A binder to this site on a bacterial DUF4440 domain-containing protein faces a mixed chemical problem. The surface is assembled from helix, strand and loop, and its nonpolar side chains lie among acidic and basic ones. Covering the former excludes water favorably, but burying the latter is costly unless they find polar partners.

Target sequence: MTTENSRSNDKAQIYTIIEERVGAVRDKDINALLSNHAPDILSFDVINPLQHVGADMVRERAEKWFSSFQSSIGYEVRDLSITTGETVAFCHYLYRVSGTLIDGGNVEMWVRATVCLGKVDDKWTIVHEHQSVPFDSETGKASLNLEP

Starting design, a 72-residue minibinder: MARRRRLSPEEEEAEARALEFMRQEMPPEEVERVLEYYGGNLRKVRKAMRIHAALGGGPGEPIDVDEFEASQ

Computed backbone of the complex, before any changes:
């Protein structure tokens, strides 16, 4: 396989991984969500705790998250950029979370994502993920209402 | 001591659902710690729940949804 074909195939696999994340979130499918995570993934979420170490901690957080919605969960990806090397890759995007919570409240918010991947035996897996929102330096508050 | 002066039936039901959900998802002692943190104010609990849900989490460690600007 030429380097050009290999990079094309790698990008296609990573696009599929992100699309699978969108579908897994929409359908609240924990197993689908974690199917592309490394067992020793390190995850930095926007709020406490400082980090989630390992797929079991990520699963536990995701289960609670899915359970908080009475609707399906919207996860609209914007500005996805994928950069690949031979065995490591990263992508970043903005995503909009939306839905109706179990208490009837509505959610709509844009968040930043960076996803880092490693390739072992021709399979890409997510080894690190980092979600963030900026904060307003004048108020000290997290900026929860920004849009692309 | 300023409390909400009234709740609509819909707001009362929403607060009840939020509390029920917390009790389903967390051990009782964690529920009590979260409630103590917010001083029993279920509007703050619901605001925190919205923030957690938008940011990829469910009920968990409390966040200070109001005091972020208090020291301005």
């Amino acid at each position: 396989m030429t380097t050009e074909n290999s990079r094309s195939n790698d990008k296609a696999q990573i696009y599929t991984i992100i699309e699978e994340r969108v579908g897994a979130v929409r359908d609240k499918d924990i197993n689908a969500l974690l199917s592309n995570h490394a067992p020793d993934i390190l995850s930095f979420d926007v709020i406490n705790p400082l980090q989630h170490v390992g797929a079991d901690m990520v699963r536990e957080r995701a289960e609670k998250w899915f359970s908080s919605f009475q609707s399906s969960i919207g996860y609209e990806v914007r500005d996805l950029s994928i950069t690949t090397g031979e065995t490591v890759a990263f992508c970043h995007y903005l995503y909009r979370v939306s839905g109706t919570l179990i208490d009837g409240g509505n959610v709509e918010m844009w968040v930043r994502a960076t996803v880092c991947l490693g390739k072992v035996d021709d399979k890409w897996t997510i080894v690190h993920e980092h979600q963030s929102v900026p904060f307003d330096s004048e108020t000290g508050k997290a900026s929860l209402n920004l849009e692309p | 001591m300023a409390r909400r002066r009234r709740l609509s039936p819909e707001e009362e039901e929403a607060e009840a659902r939020a509390l029920e959900f917390m009790r389903q998802e967390m051990p009782p002692e964690e529920v009590e710690r979260v409630l103590e943190y917010y001083g029993g104010n279920l509007r703050k609990v619901r605001k925190a729940m919205r923030i957690h849900a938008a940011l990829g989490g469910g009920p968990g460690e409390p966040i200070d949804v109001d005091e972020f600007e208090a020291s301005q």

All structures and binding effects described here come from computation, not measurement. Each variant carries swaps in the binder and is compared with the current lead, initially the starting design.

## Variant 1: loop glutamates

In silico, E61->Q with E69->W should lower affinity for the target. Both glutamates are peripheral, E61 grazing target N48 and P49, and E69 grazing target K141. Removing negative charge beside a lysine may be unfavorable, but the variant has no reliable modelled pose, so its new contacts are unknown.

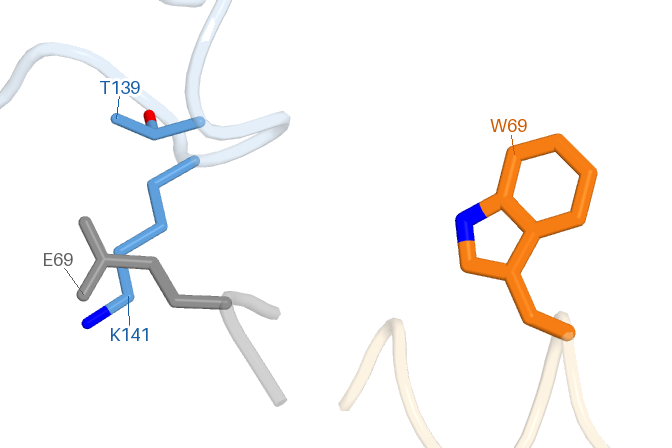
E69->W near target T139 and K141, overlaid on the lead's pose, with the old side chain gray, the new one orange and target residues blue. In every panel, a dashed line is a polar contact in that particular model; the text counts only contacts that most of the models share.

## Variant 2: helix 3 and the following loop

The A54->Q, G57->I mutant is predicted to bind less avidly than the current lead. A54, in helix 3, rests against target M109, while G57 only brushes target R61, W65 and S68. Glutamine puts a polar amide in a nonpolar contact, and isoleucine restricts a flexible backbone. With the pose uncertain, either could be responsible.

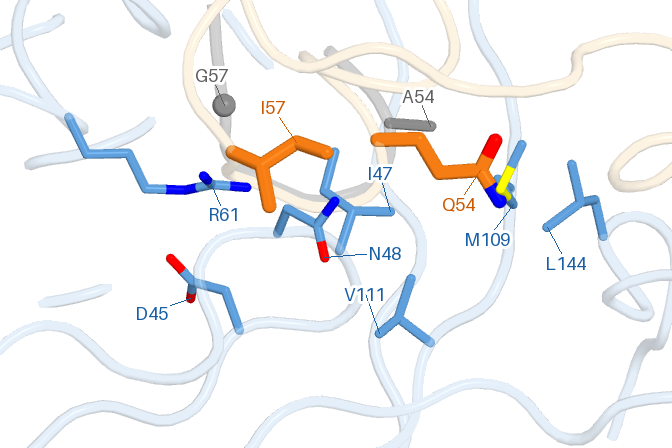
A54->Q and G57->I overlaid on the lead's pose, near target I47, R61 and M109.

## Variant 3: positions 49 and 57

The sequence containing M49->K and G57->M is expected to bind more loosely. M49, in helix 3, lies against target L101 and D103. Lysine might pair with the aspartate, but it would also bring charge to the leucine, while methionine adds bulk to the loop. No dependable structure distinguishes these effects.

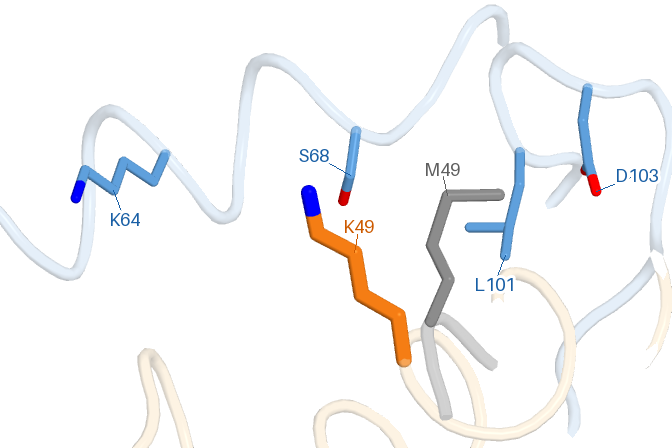
M49->K overlaid on the lead's pose, near target L101 and D103.

## Variant 4: phenylalanine and isoleucine

Combining L55->F with G57->I probably gives a worse binder, according to the model. L55, at the end of helix 3, nestles against target V46 and M109. Phenylalanine preserves the nonpolar character, but its rigid ring may fit less well. The placement is unresolved, and the loop swap could equally explain the result.

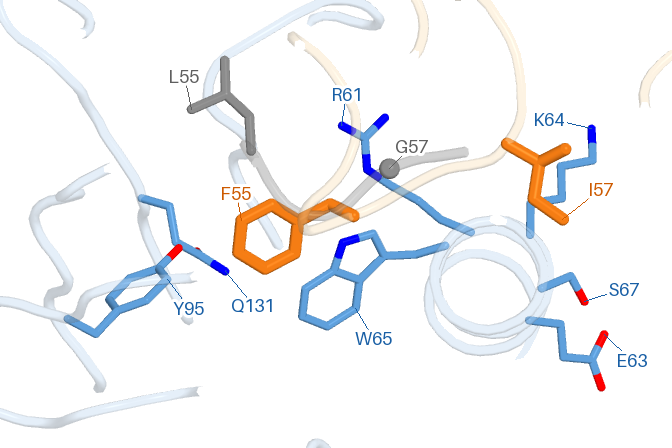
L55->F and G57->I overlaid on the lead's pose, with target R61, W65 and Y95.

## Variant 5: enlarging small residues

Once A18->Y and G56->L are introduced, the predicted interaction weakens. A18, in helix 1, hardly reaches target D103, whereas G56 hydrogen-bonds through its backbone to target R61. Glycine often ends a helix in a conformation that other residues adopt poorly, so leucine may disturb this bond, although no trustworthy pose shows it.

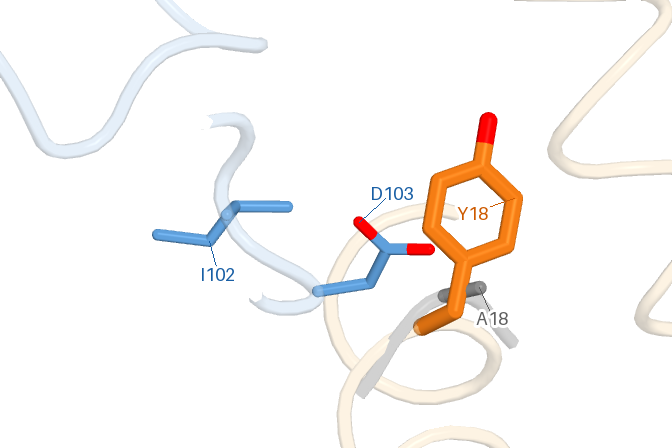
A18->Y overlaid on the lead's pose, near target I102 and D103.

## Variant 6: charges on helix 1

The computed verdict on R17->N with E25->L is a probable loss in affinity. R17 lies against target D103, and E25 skims target K64 and S67. Each swap removes a charge near an opposite one, which plausibly costs electrostatic attraction. The new arrangement cannot be modelled with confidence.

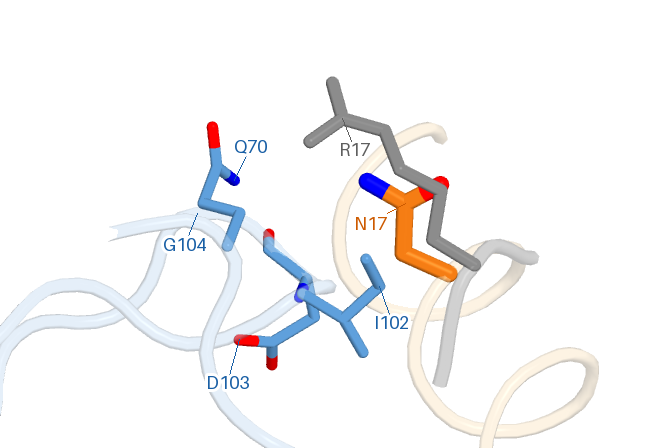
R17->N overlaid on the lead's pose, near target I102 and D103.

## Variant 7: lysine and leucine in helix 3

In silico, R46->K with A53->L should reduce affinity. R46 forms a salt bridge with target D103; lysine keeps the charge but offers less reach and fewer hydrogen-bond donors. A53 sits against target F69 and L101, its backbone hydrogen-bonded to target W65. Leucine may crowd this close approach, though the pose is doubtful.

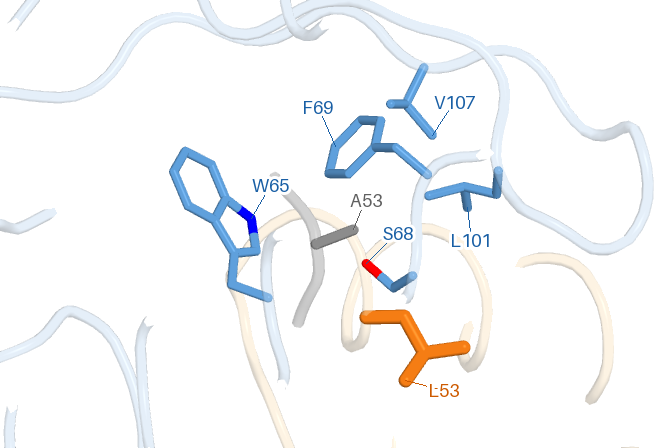
A53->L among target W65, F69 and L101.

## Variant 8: positions 14 and 69

The A14->V, E69->S mutant is expected to bind less avidly than the current lead. A14 touches target D103 from helix 1, and valine is both bulkier and less suited to a helix. Serine, like tryptophan earlier, removes the loop's charge near target K141. Without a credible pose, both explanations remain conjecture.

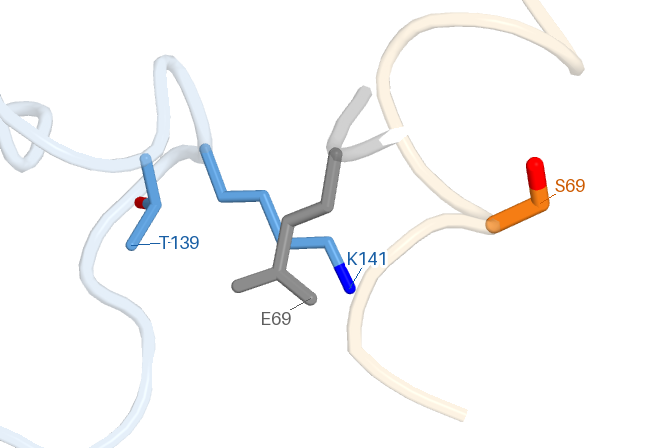
E69->S overlaid on the lead's pose, near target T139 and K141.

## Variant 9: aromatic swaps

The sequence containing R46->F and F68->Y binds more loosely in the prediction. Phenylalanine cannot reproduce the salt bridge from R46 to target D103, and tyrosine adds a hydroxyl to a loop residue that only skirts target K141 and A142. The lost ion pair is a plausible cause, but the variant's contacts are undetermined.

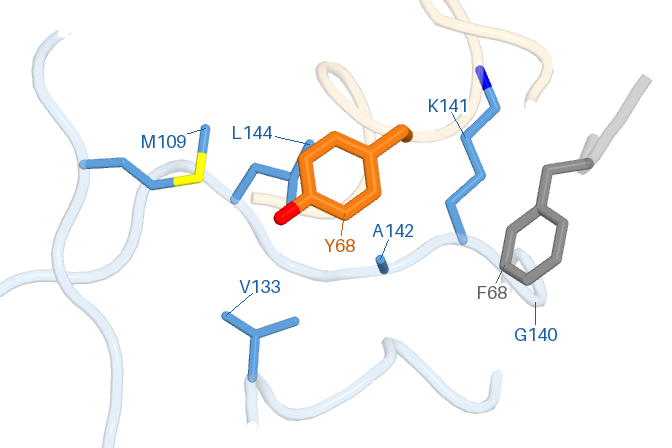
F68->Y overlaid on the lead's pose, near target K141, A142 and L144.

## Variant 10: aspartate and tyrosine

Pairing G56->D with F68->Y probably makes a poorer binder, by computation. Aspartate might seem to complement target R61, but the existing hydrogen bond comes from the G56 backbone. As with leucine, a side chain here may distort the turn. No firm pose emerges, and the tyrosine's share is unknown.

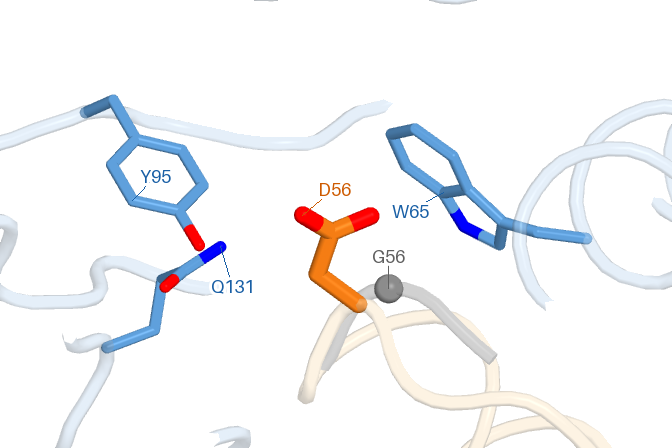
G56->D overlaid on the lead's pose, with target W65, Y95 and Q131.

## Variant 11: glutamine and valine

Once A54->Q and G57->V are introduced, the modelled interaction weakens. This repeats variant 2 with a smaller branched residue in the loop, and again the complex is poorly defined. Either glutamine suits the contact with target M109 badly, or valine shares isoleucine's drawbacks near target R61, or both.

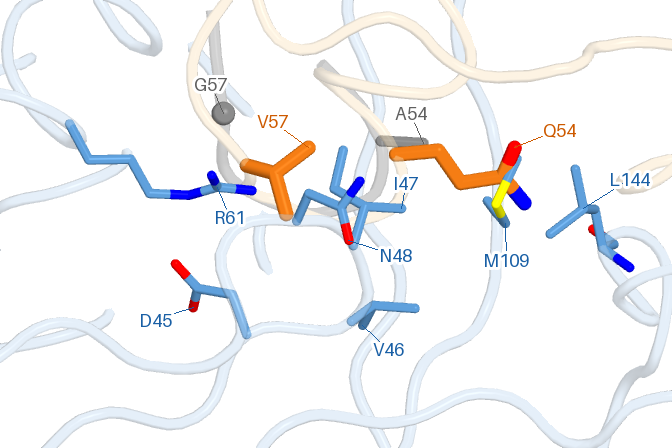
A54->Q and G57->V overlaid on the lead's pose, near target I47, R61 and M109.

## Variant 12: glutamate and isoleucine

For A54->E with G57->I, the prediction is a likely loss in affinity. Glutamate replaces a methyl group against target M109 with a carboxylate that is costly to desolvate. The pose is unreliable, however, and because each swap at 54 accompanies a branched residue at 57, their effects cannot be separated.

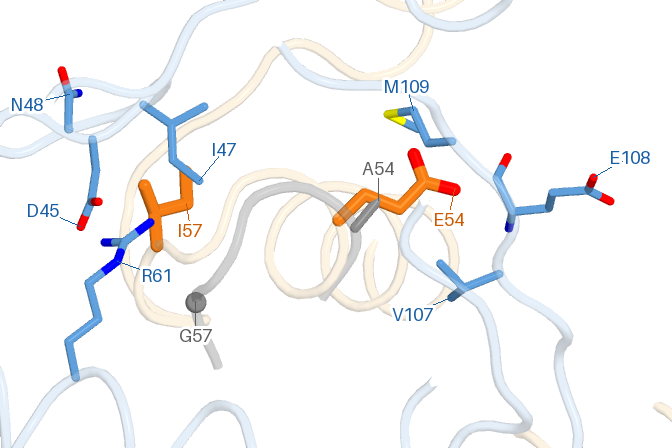
A54->E and G57->I overlaid on the lead's pose, near target I47, R61 and M109.

## Variant 13: smaller residues on helix 1

In silico, F21->L with E25->S should lower affinity. The F21 ring spreads across target S67, S68 and I102, a surface that leucine would probably cover less fully. Serine gives up the charge near target K64 and favors helix less than glutamate does. Neither new side chain can be placed securely.

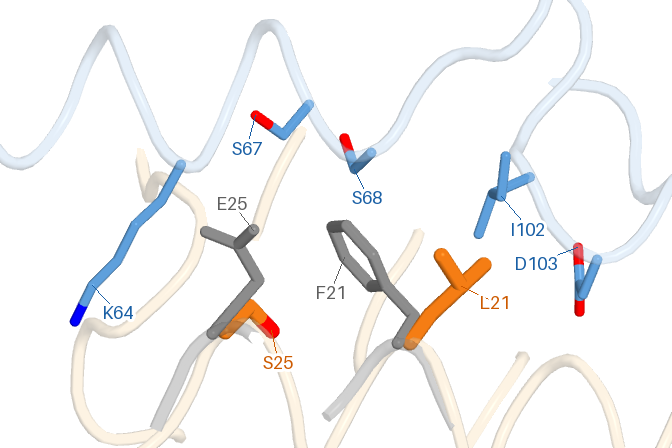
F21->L and E25->S overlaid on the lead's pose, near target K64, S67, S68 and I102.

## Variant 14: positions 25 and 53

The E25->S, A53->V mutant is predicted to bind less avidly than the current lead. Serine again removes a peripheral charge. Valine branches close to the backbone, just where A53 approaches target W65, F69 and L101, so even this modest enlargement may be too much. The structure is too uncertain to confirm crowding.

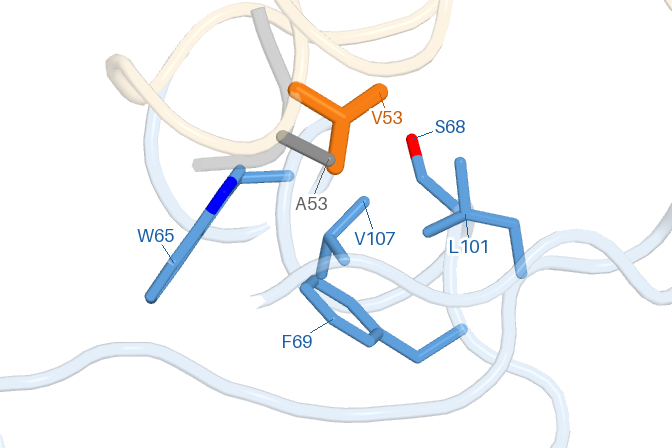
A53->V among target W65, F69 and L101.

## Variant 15: positions 53 and 59

The sequence containing A53->I and P59->D is computed to bind more loosely, with no convincing pose. P59 just reaches target K64; aspartate offers a complementary charge but relaxes the loop. Leucine, valine and isoleucine at 53 all appear in less favored variants, suggesting limited room beside target F69 and L101, although none is tested alone.

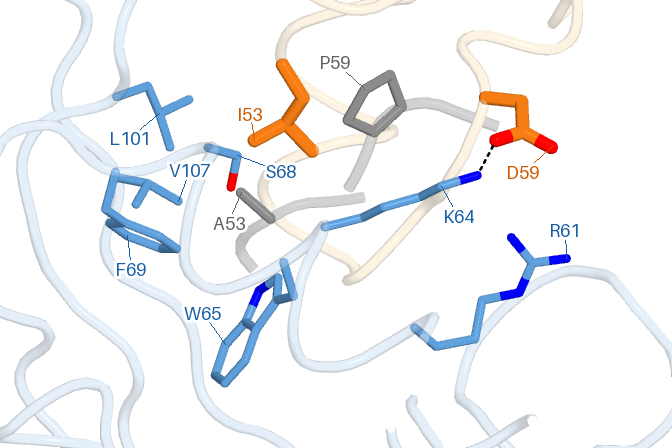
A53->I and P59->D with target K64, W65, F69 and L101.

## Variant 16: adding hydroxyls

Together, A14->T and L55->Y probably yield a worse binder in the model. Threonine, like valine, places a branched side chain in helix 1 beside target D103. Tyrosine, like phenylalanine, substitutes a ring for the leucine against target V46 and M109. Shape may matter at both positions, but the contacts remain unresolved.

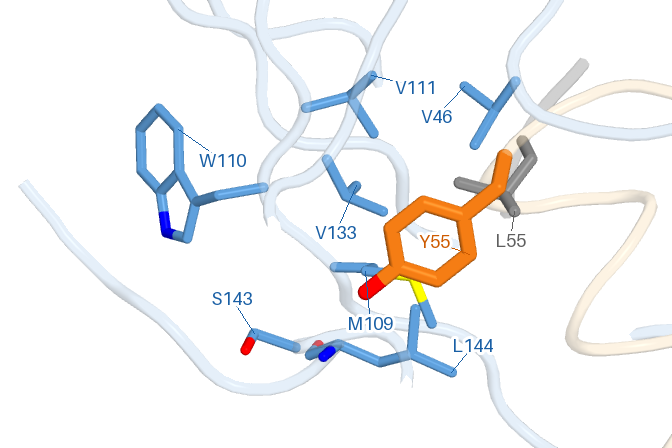
L55->Y overlaid on the lead's pose, near target V46, M109 and L144.

## Variant 17: helix 3 and the tail

Once H52->S and A70->I are introduced, the predicted interaction strengthens greatly, and this variant becomes the current lead. H52 rests on target I47, which the smaller serine only grazes. In the C-terminal tail, A70 has no persistent contact, whereas I70 settles against target M109 and L144.

Other contacts shift too. Binder L55 exchanges target M109 for L144, E69 gains a backbone-to-backbone hydrogen bond with target N145, R46 adds packing against target D103, and M49 loses touch with target L101. Isoleucine plausibly anchors the tail on a nonpolar patch, but serine may help by freeing space, and neither swap is isolated.

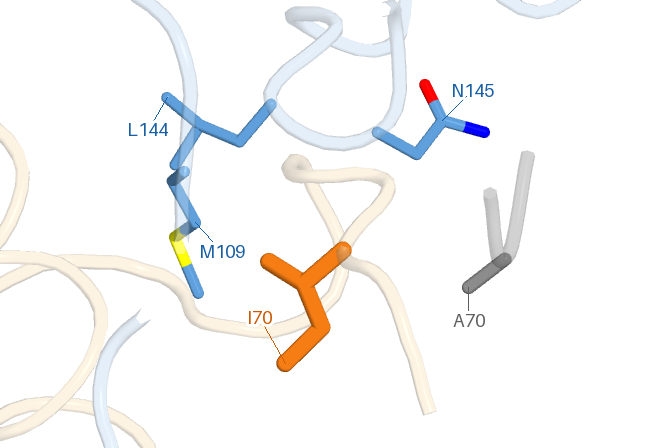
A70->I beside target M109, L144 and N145, with the previous binder overlaid on the new pose.

## Variant 18: positions 14 and 58

The computed verdict on A14->E with G58->H is a large loss in affinity. In the current lead, A14 only brushes target D103, and G58 lightly touches target K64, W65 and S68. Glutamate could repel the aspartate, while histidine could crowd the target helix or strain the loop. No reliable pose decides between them.

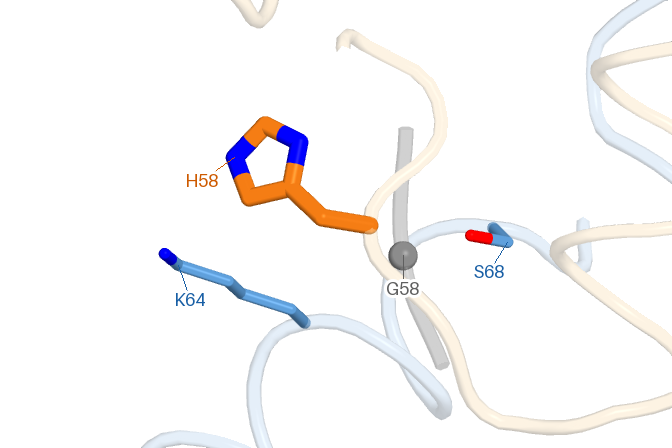
G58->H near target K64 and S68.

## Variant 19: positions 41 and 57

In silico, N41->D with G57->Q should raise affinity, and both swaps are carried forward. Loop position 41 makes no sustained target contact as either residue. Where G57 only brushes the surface, Q57 hydrogen-bonds to target D45 and the backbone of target N48, and lies against target I47 and R61.

Elsewhere, binder E61 gains a hydrogen bond to target N48, F68 meets target I47, and E69 shifts its packing from target N145 to K141. Glutamine's amide can satisfy polar groups that isoleucine, valine and methionine cannot, which may explain the contrast with earlier variants at 57. An indirect contribution from D41 remains possible.

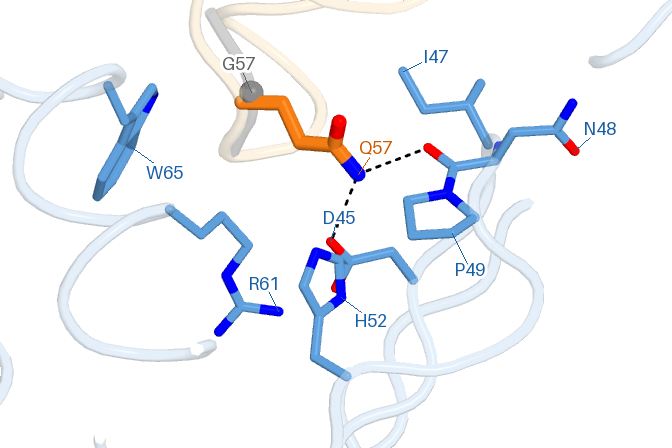
G57->Q with target D45, I47, N48 and R61.

## What the target asks of a binder

The best design overall is variant 19, carrying N41->D, H52->S, G57->Q and A70->I. It is predicted to bind far better than the starting design, with a confidently modelled interface.

Final sequence: MARRRRLSPEEEEAEARALEFMRQEMPPEEVERVLEYYGGDLRKVRKAMRISAALGQGPGEPIDVDEFEISQ

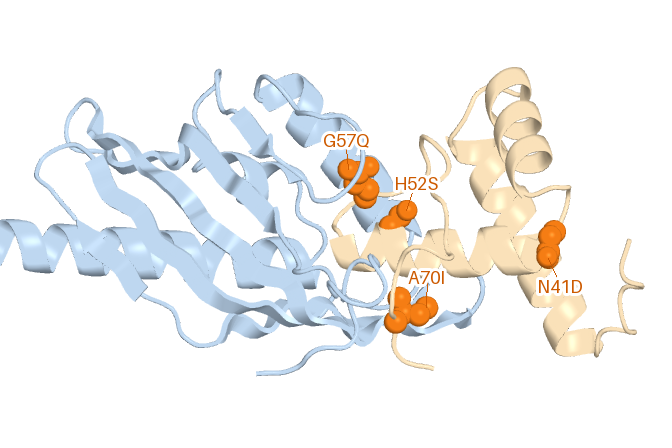
The final complex, with the target pale blue, the binder pale orange and side chains that differ from the start as orange spheres.

The predictions favor a nonpolar center built around helix 3. Small alanines at binder positions 53 and 54 lie against target F69, L101 and M109, while aliphatic residues at 51, 55 and 70 gather around target L144. Binder I63 and F68 cover target I47, M49 again meets target L101, and the aromatic F21 spans target S67, S68 and I102.

Around this center, they favor matched polar groups: arginines at binder positions 17 and 46 beside target D103, R50 bonding to the backbone of target N106, glutamine at 57 toward target D45 and N48, and glutamates at 61 and 69 for target N48 and K141. The tail also pairs its backbone with that of target A142, L144 and N145.

The predictions disfavor variants with larger residues at binder positions 14, 53 and 54, rings at 55, nonpolar side chains at 57, replacement of G56 or G58, or loss of the charges facing target D103 and K141. Because all of these come from paired swaps without dependable poses, they are cautions about combinations and only tentative rules for single positions.